# Mutating a nanobody against a Marinobacter ACT domain-containing protein

The target, an ACT domain-containing protein from an unclassified Marinobacter, was represented by this sequence, which may be one domain of it: MSQPTAQEYQIDCQMTSEPAALERLCQVVRVRGFEVTDVNASLRDQQWRIALTVRGSRSVEMLRKQLEKLHTVERVIADAALRVTQRSA

The starting binder was a 123-residue nanobody (VHH): QVQLQESGGGLVQAGSSLRLACAATGSILDFSSIGWYRQAPGKQRGMVAIINRDLIILYADSVKGRFTISRDNAKNTVYLQMNSLKPEDTATYYCHALTGPDGDDEDPYPEYWGQGTQVTVSS

Folding the sequences together gives this model.
């Protein structure tokens, strides 16, 4: 089998709220070969707290390190999504 | 070269609706994201609504339930439907887009801004 199995991961990110910061975060995820399947963002004390659900077969630790390179990103935590996020409000 | 042109702004009474349009000269299918920001005098430019390539939509809390972003790929246009307008929605509204990656992972990808359209909501 030449392709690893795609998995879902939860990415939790704290970042500054400057224009385009959220959009660039999602763009890096896509460039690194992951699909963004859900985004939850809240603005608190002029800082974004963002929870991404991403799916991909590449290293999530590589993705986490690339996200940390963004000048707006202060903290990034990546974990396997042990339970599938339900699509309920 | 990508250009973004906003239209649809104006002066309206509180409670009214407006629909903004952002027409792009490139294919919006090539954008990583496209959306709307607004800036009132003396304030920082703030996100209003964005839609990304995966069709994930985000709204600022202050506009949820009142504003709806949508896109029409055939017309290469993104819309912002603004309902139940309030005086605090008064601002210049800017279309913003990020293009696709250029293959360099060190730098921000090119972004584009429109020139803005004024929305004024009188009480």
């Amino acid at each position: 089998m030449s392709q690893p199995t795609a998995q879902e991961y939860q990415i939790d990110c704290q970042m500054t709220s400057e224009p385009a910061a959220l959009e660039r975060l999602c763009q890096v995820v896509r460039v690194r070969g992951f699909e963004v399947t859900d985004v939850n963002a809240s603005l608190r004390d002029q800082q974004w707290r963002i929870a991404l659900t991403v799916r991909g077969s590449r290293s999530v630790e590589m993705l986490r390190k690339q996200l940390e390179k963004l000048h707006t990103v202060e903290r990034v935590i990546a974990d396997a999504a042990l339970r599938v996020t339900q699509r309920s409000a | 070269q990508v250009q973004l042109q906003e239209s649809g702004g104006g002066l309206v009474q509180a409670g009214s609706s407006l629909r903004l349009a952002c027409a792009a000269t490139g294919s919006i299918l090539d954008f990583s994201s496209i959306g709307w920001y607004r800036q009132a005098p003396g304030k920082q430019r703030g996100m209003v609504a964005i839609i990304n390539r995966d069709l994930i939509i985000l709204y600022a809390d202050s506009v949820k339930g009142r504003f709806t972003i949508s896109r029409d790929n055939a017309k290469n246009t993104v819309y912002l439907q603004m309902n139940s307008l309030k005086p605090e929605d008064t601002a210049t509204y800017y279309c913003h887009a990020l293009t696709g990656p250029d293959g360099d992972d060190e730098d921000p990808y090119p972004e584009y801004w429109g020139q803005g359209t004024q929305v004024t909501v009188s009480s």

The site on the target comprised loop residues Pro19 and Ala20, a helical face from Leu22 to Val31, and strand residues including Val36 to Val39 and Trp48. Residues are numbered sequentially along each chain, without an antibody numbering scheme. All structures and binding outcomes described here were predicted by computer, and none was measured. Each step mutated the incumbent, the best binder so far, and was compared with it.

## Step 1: D107I and E111Q

D107I and E111Q replaced two acidic CDR3 residues, whose contacts were unknown because the starting binder could not be placed reliably. The pair was expected to strengthen the complex and was carried forward. Ile107 found no consistent partner, while Gln111 grazed target Ala20 and Arg24. These slight contacts did not explain the gain, and neither mutation could be credited alone.

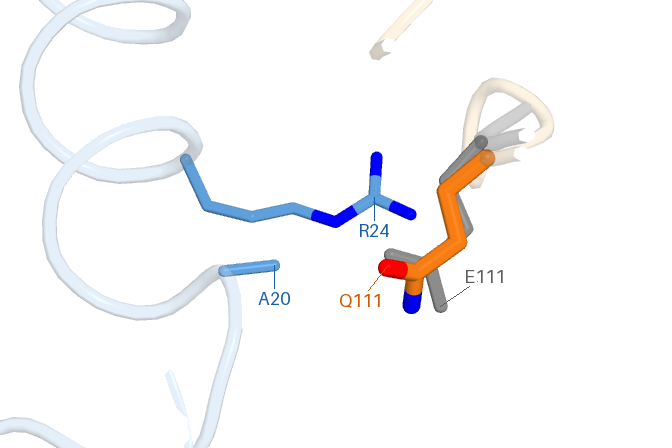
E111Q is shown with target Ala20 and Arg24, with the old side chain gray, the new one orange and target residues blue. Here and below, any dashes link polar atoms that lie close in one sampled model; the text goes by what most predictions agree on, which may be fewer bonds.

## Step 2: L58I

In CDR2, Leu58 lay against target Leu22 and Val39. Predicted binding rose with L58I, which joined the incumbent. Isoleucine kept the same partners, and binder Asp54 gained a hydrogen bond to the target's Val36 backbone. The β-branched side chain may have seated CDR2 better on this hydrophobic patch.

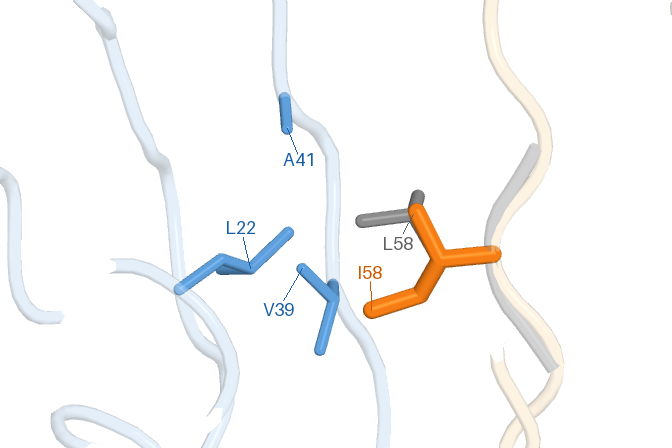
L58I is shown with target Leu22, Val39 and Ala41.

## Step 3: D54T, D104G and P110A

CDR2 Asp54 formed a salt bridge with target Arg30 besides its backbone bond, while CDR3 Asp104 and Pro110 brushed target Val31 and Arg24, respectively. With D54T, D104G and P110A, the binder was expected to bind less tightly. Thr54 only skimmed Arg30, and binder Tyr109 lost its hydrogen bond to target Arg24. Losing the aspartate's interactions plausibly contributed, uncompensated by a new salt bridge from binder Asp105 to target Arg32.

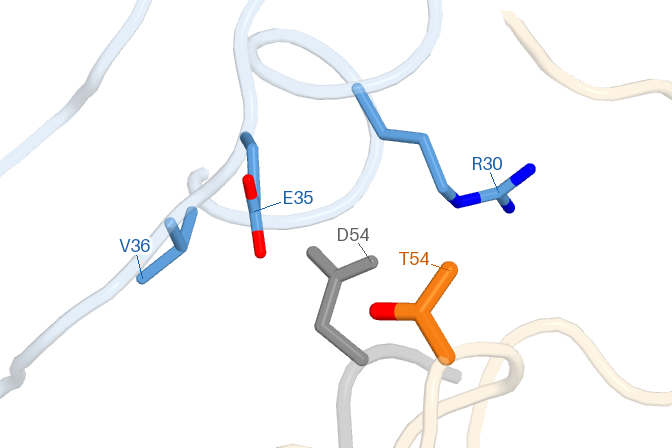
D54T is shown with target Arg30, Glu35 and Val36.

## Step 4: S32N, I56V and I107V

CDR1 Ser32 rested on target Gln27, CDR2 Ile56 spanned target Val36, Thr37 and Val39, and Ile107 had no regular partner. The combination of S32N, I56V and I107V was predicted to reduce affinity. Asn32 hydrogen-bonded to Gln27, but binder Leu98 and Thr99 lost contact with that residue. Val56 reached only Val36, suggesting that it was too short to cover the strand.

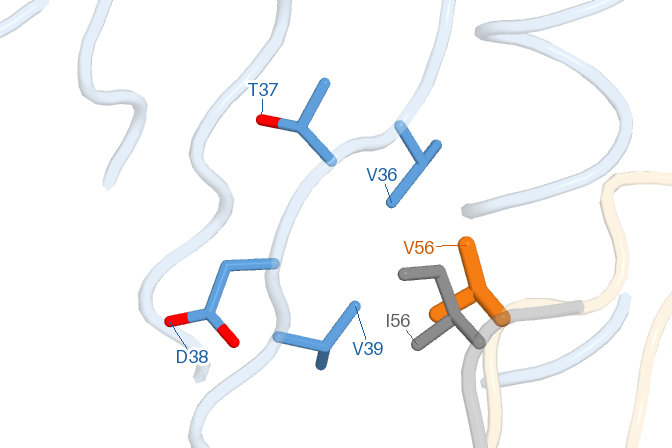
I56V is shown with target Val36, Thr37, Asp38 and Val39.

## Step 5: G100S and Y109F

In CDR3, Gly100 had no lasting contact, whereas Tyr109 lay on target Gln27 and made a backbone hydrogen bond with target Arg24. The G100S and Y109F variant bound more weakly than the incumbent in the model. Phe109 preserved both interactions, and Ser100 grazed target Gln27 and Arg30. The salt bridge from binder Asp54 to Arg30 disappeared, a possible cost attributable to neither mutation individually.

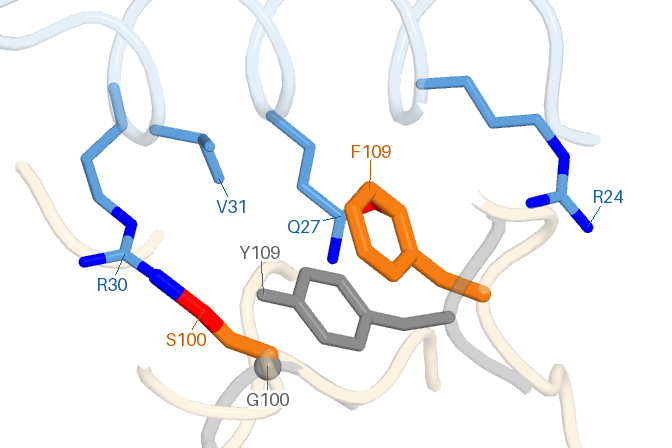
Y109F and G100S are shown with target Arg24, Gln27, Arg30 and Val31.

## Step 6: S32A

S32A removed the hydroxyl from the serine beside target Gln27. This was expected to weaken the complex. Alanine still met Gln27, so the local contacts offered little explanation. Farther away, binder Ile56 lost target Val39, hinting at a small shift in pose.

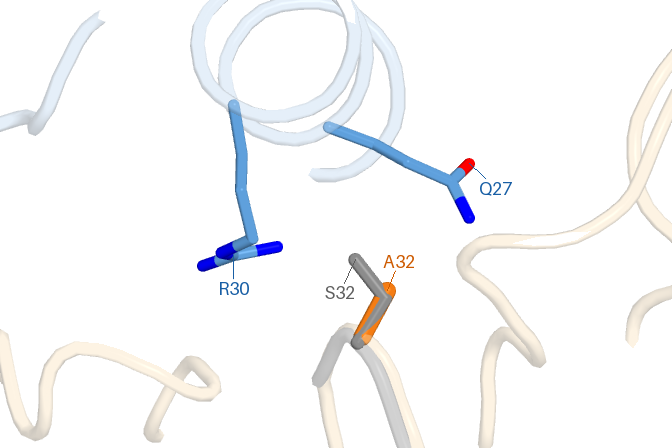
S32A is shown with target Gln27 and Arg30.

## Step 7: R53Q, I58W and D104V

CDR2 Arg53 leaned on target Arg30 despite their like charges, Ile58 covered target Leu22 and Val39, and Asp104 brushed target Val31. Predicted binding fell sharply with R53Q, I58W and D104V, and no reliable pose remained. Tryptophan may have been too bulky for a patch that accommodated leucine and isoleucine, although its effect was not isolated.

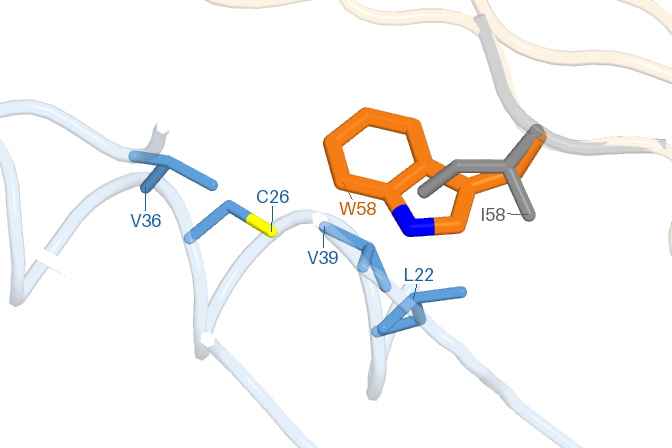
I58W is shown with target Leu22, Cys26, Val36 and Val39, with the variant overlaid on the earlier design's pose.

## Step 8: I56L

I56L moved the branch point of the side chain lying across target Val36, Thr37 and Val39. The resulting binder was expected to bind less tightly. Leucine kept both valines but lost Thr37, and binder Asp54 lost its bond to the Val36 backbone. Since the two residues are isomers, shape evidently mattered here beyond hydrophobicity.

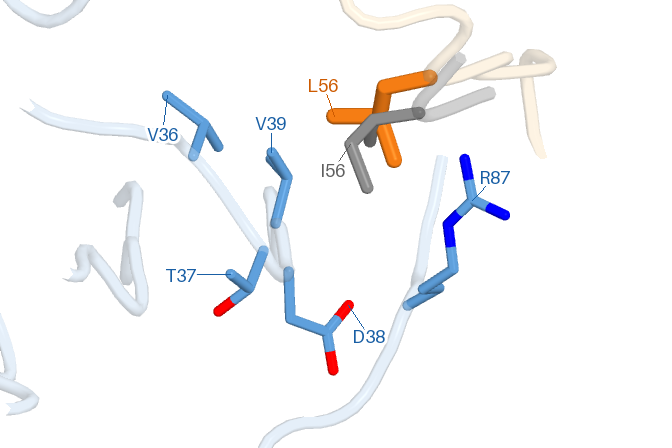
I56L is shown with target Val36, Thr37, Asp38, Val39 and Arg87.

## Step 9: S33G, I56L and P108N

CDR1 Ser33 contacted target Glu23, Ile56 covered the target strand, and CDR3 Pro108 lightly touched target Arg24. Together, S33G, I56L and P108N were predicted to reduce affinity severely, leaving no dependable pose. The drop exceeded that for I56L alone, perhaps because introducing glycine and removing proline loosened the loops.

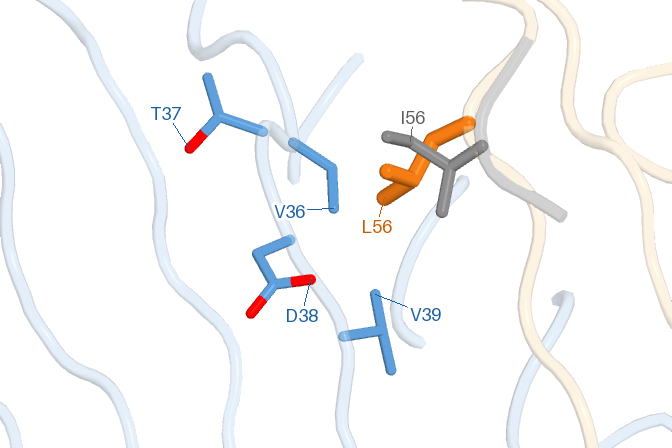
I56L is shown with target Val36, Thr37, Asp38 and Val39.

## Step 10: S32A, N52L and Y109F

Ser32 and Tyr109 both met target Gln27, the latter also bonding to target Arg24, while CDR2 Asn52 only skimmed target Cys26 and Val36. The variant with S32A, N52L and Y109F bound far more strongly in the model and became the incumbent. Leu52 packed against Cys26, Ala32 stayed on Gln27, and Phe109 added target Val31 to its partners.

Better nonpolar coverage of the helix probably outweighed the loss of contacts from binder Leu98 and Thr99 to Gln27. N52L was an attractive explanation, as the other two mutations had appeared in weaker variants, but it was not tested alone and the three may have cooperated.

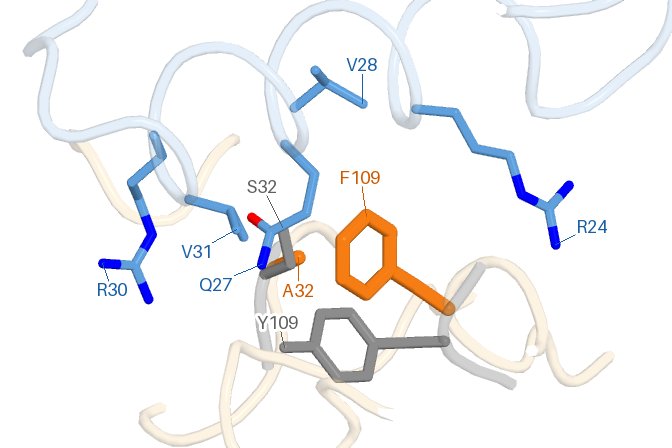
Y109F and S32A are shown with target Arg24, Gln27, Val28, Arg30 and Val31.

## Step 11: I28T, I56L and Q111D

CDR1 Ile28 had no persistent contact, Ile56 lay along the target strand, and Gln111 grazed target Ala20 and Arg24. Combining I28T, I56L and Q111D was expected to weaken the complex. Asp111 formed a salt bridge with Arg24, but Leu56 exchanged target Val39 for Asp38. Given step 8, a poorer fit at position 56 was the likeliest cause.

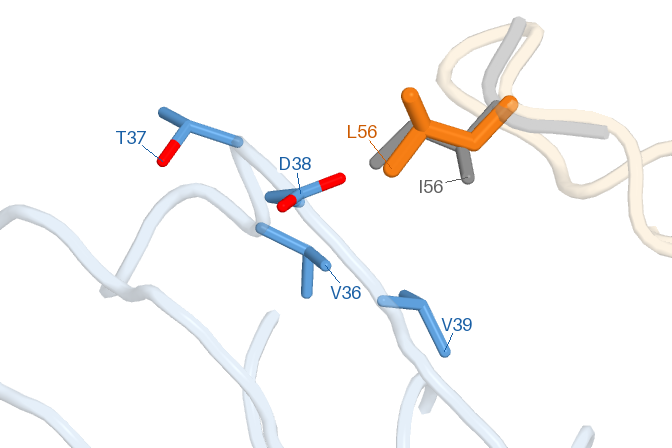
I56L is shown with target Val36, Thr37, Asp38 and Val39.

## Step 12: S33N, I56M and L98F

Ser33 sat against target Glu23, CDR3 Leu98 against target Glu23 and Arg24, and Ile56 against the strand. Predicted binding dropped steeply with S33N, I56M and L98F, and the binder could no longer be placed with confidence. Larger residues at 33 and 98 may have crowded the helix, while flexible methionine may have fitted the strand poorly.

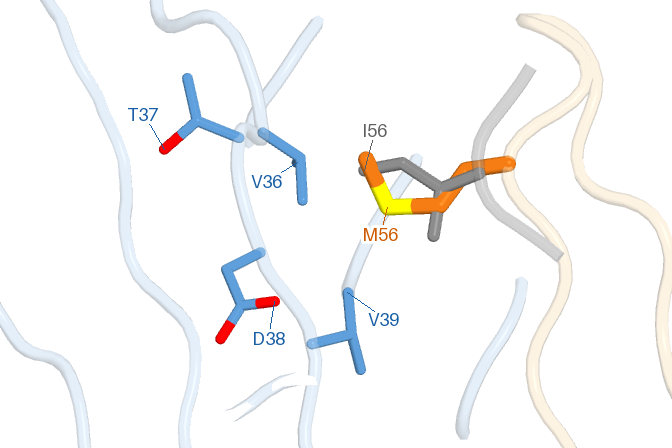
I56M is shown with target Val36, Thr37, Asp38 and Val39.

## Step 13: S33G, L98T and F109L

Ser33, Leu98 and Phe109 together covered target Glu23, Arg24, Gln27 and Val31. With the smaller residues of S33G, L98T and F109L, the binder was expected to bind less tightly. Gly33 scarcely reached Glu23, Thr98 moved to target Ala20, and Leu109 lost Val31 and the backbone bond to Arg24. The binder's framework Tyr37 also lost its hydrogen bonds to Ala20 and Glu23, suggesting a less favorable seating on the helix.

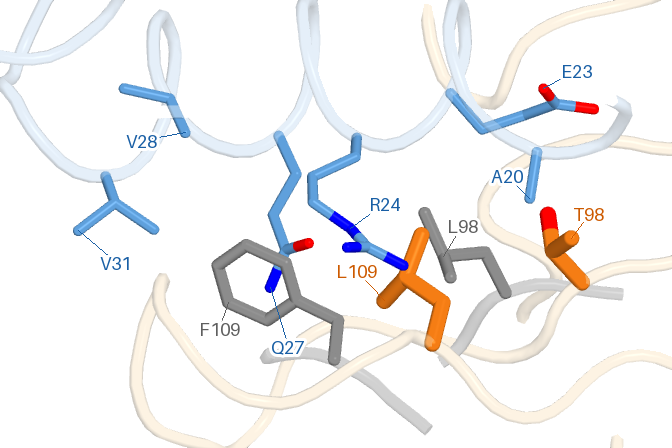
F109L and L98T are shown with target Ala20, Glu23, Arg24, Gln27, Val28 and Val31.

## Step 14: L29S and Q111D

CDR1 Leu29 had no consistent partner, and Gln111 lay just within reach of target Ala20 and Arg24. L29S with Q111D was predicted to be roughly neutral for affinity, and the incumbent was retained. Ser29 stayed unengaged, while Asp111 again paired with Arg24. The salt bridge brought no evident benefit, possibly because it barely repaid the cost of desolvating the charges.

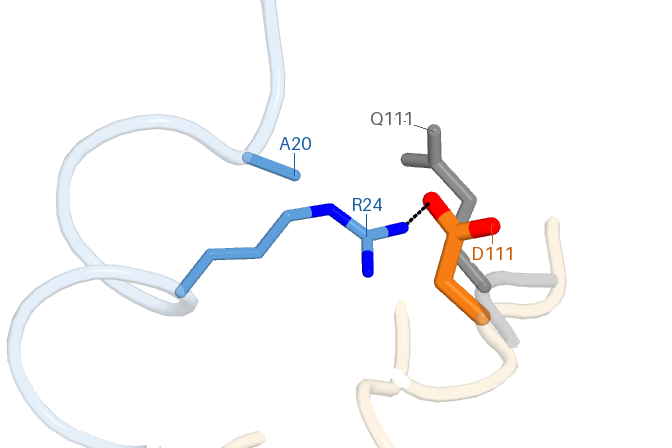
Q111D is shown with target Ala20 and Arg24.

## Step 15: R53I

R53I removed the positive charge from the residue resting on target Arg30. This variant bound more weakly than the incumbent in the model. Isoleucine still contacted Arg30, but binder Ala32 lost target Gln27, and binder Phe109 lost its backbone bond to target Arg24. Arginine may have supported the overall pose enough to outweigh any repulsion.

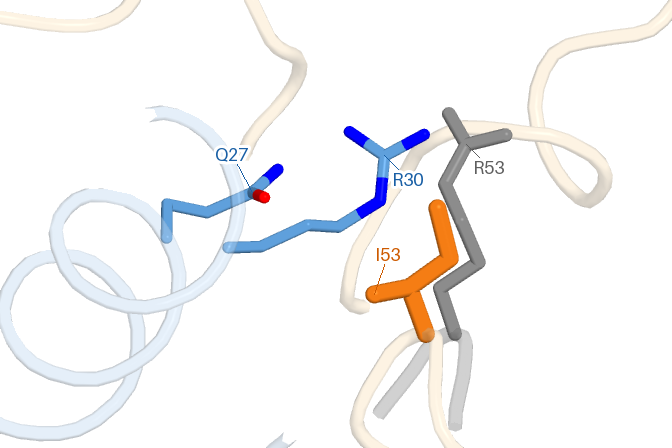
R53I is shown with target Gln27 and Arg30.

## Step 16: L52S and I56L

Leu52 covered target Cys26, and Ile56 spanned target Val36, Thr37 and Val39. L52S with I56L was expected to weaken the complex greatly. Ser52 merely brushed target Arg30, Leu56 kept only Val36, and binder Phe109 lost target Val31. The decline exceeded those with I56L in steps 8 and 11, supporting the inference that Cys26 favored a sizeable nonpolar neighbor.

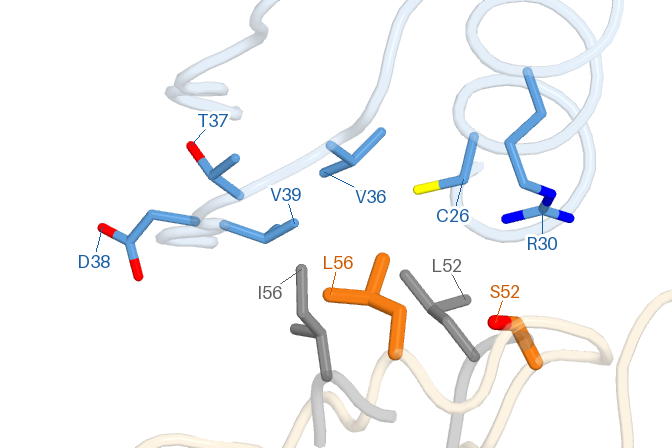
I56L and L52S are shown with target Cys26, Arg30, Val36, Thr37, Asp38 and Val39.

## Step 17: G100Q and P108Y

In the incumbent, Gly100 grazed target Gln27 and Pro108 made no sustained contact. Predicted binding was essentially flat with G100Q and P108Y, which were not adopted. Gln100 hydrogen-bonded to Gln27, while Tyr108 found no partner. The new bond may simply have replaced one with water.

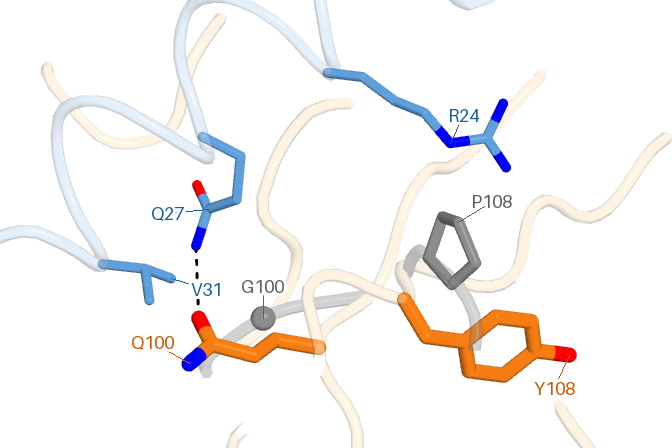
G100Q and P108Y are shown with target Arg24, Gln27 and Val31.

## The resulting binder

The best design overall came from step 10 and carried S32A, N52L, L58I, D107I, Y109F and E111Q. It was predicted to bind far better than the starting nanobody, with moderate confidence in its interface.

Its sequence was: QVQLQESGGGLVQAGSSLRLACAATGSILDFASIGWYRQAPGKQRGMVAIILRDLIIIYADSVKGRFTISRDNAKNTVYLQMNSLKPEDTATYYCHALTGPDGDDEIPFPQYWGQGTQVTVSS

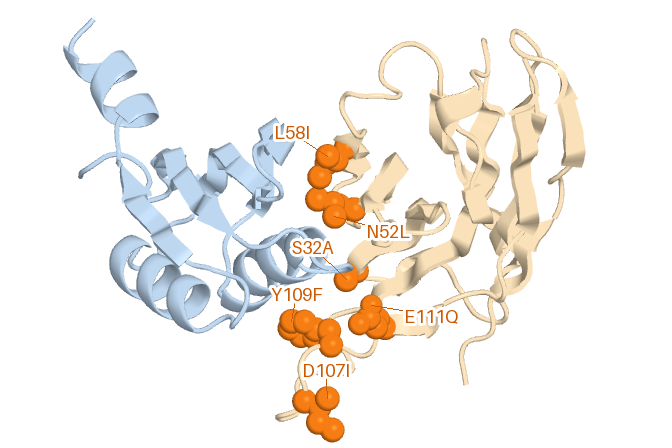
The whole final complex is shown with the target pale blue, the binder pale orange and side chains that differ from the start as orange spheres.

## What the predictions favored for this target

The predictions favored closely fitted aliphatic side chains in CDR2: isoleucine at 56 across target Val36, Thr37 and Val39, isoleucine at 58 on target Leu22 and Val39, and leucine at 52 on target Cys26. Single mutations supported both isoleucines, whereas the case for Leu52 rested on combinations. Binder Ile50 extended this surface over target Leu22 and Glu23, and Arg53 was preferred to isoleucine beside target Arg30.

Along the target helix, the favored binder placed small residues at 32 and 33 against Gln27 and Glu23, leucine at 98 against Glu23 and Arg24, and an aromatic ring at 109 over Gln27 and Val31, with a backbone bond to Arg24. Binder His96 met target Ala20. The framework also contributed through positions that were never varied: Tyr37 hydrogen-bonded to target Ala20 and Glu23, Met47 met target Trp48, and Trp113 met target Pro19.

The predictions argued against replacing Ile56, even with its isomer, and against removing Arg53 merely to relieve a like charge. Less certainly, because the mutations came in groups, they disfavored tryptophan at 58, serine at 52, threonine at 54 and resizing positions 33 or 98. Variants that added polar bonds from 100 or 111 brought no predicted gain, so preserving the nonpolar fit across the helix and strand appeared to matter more.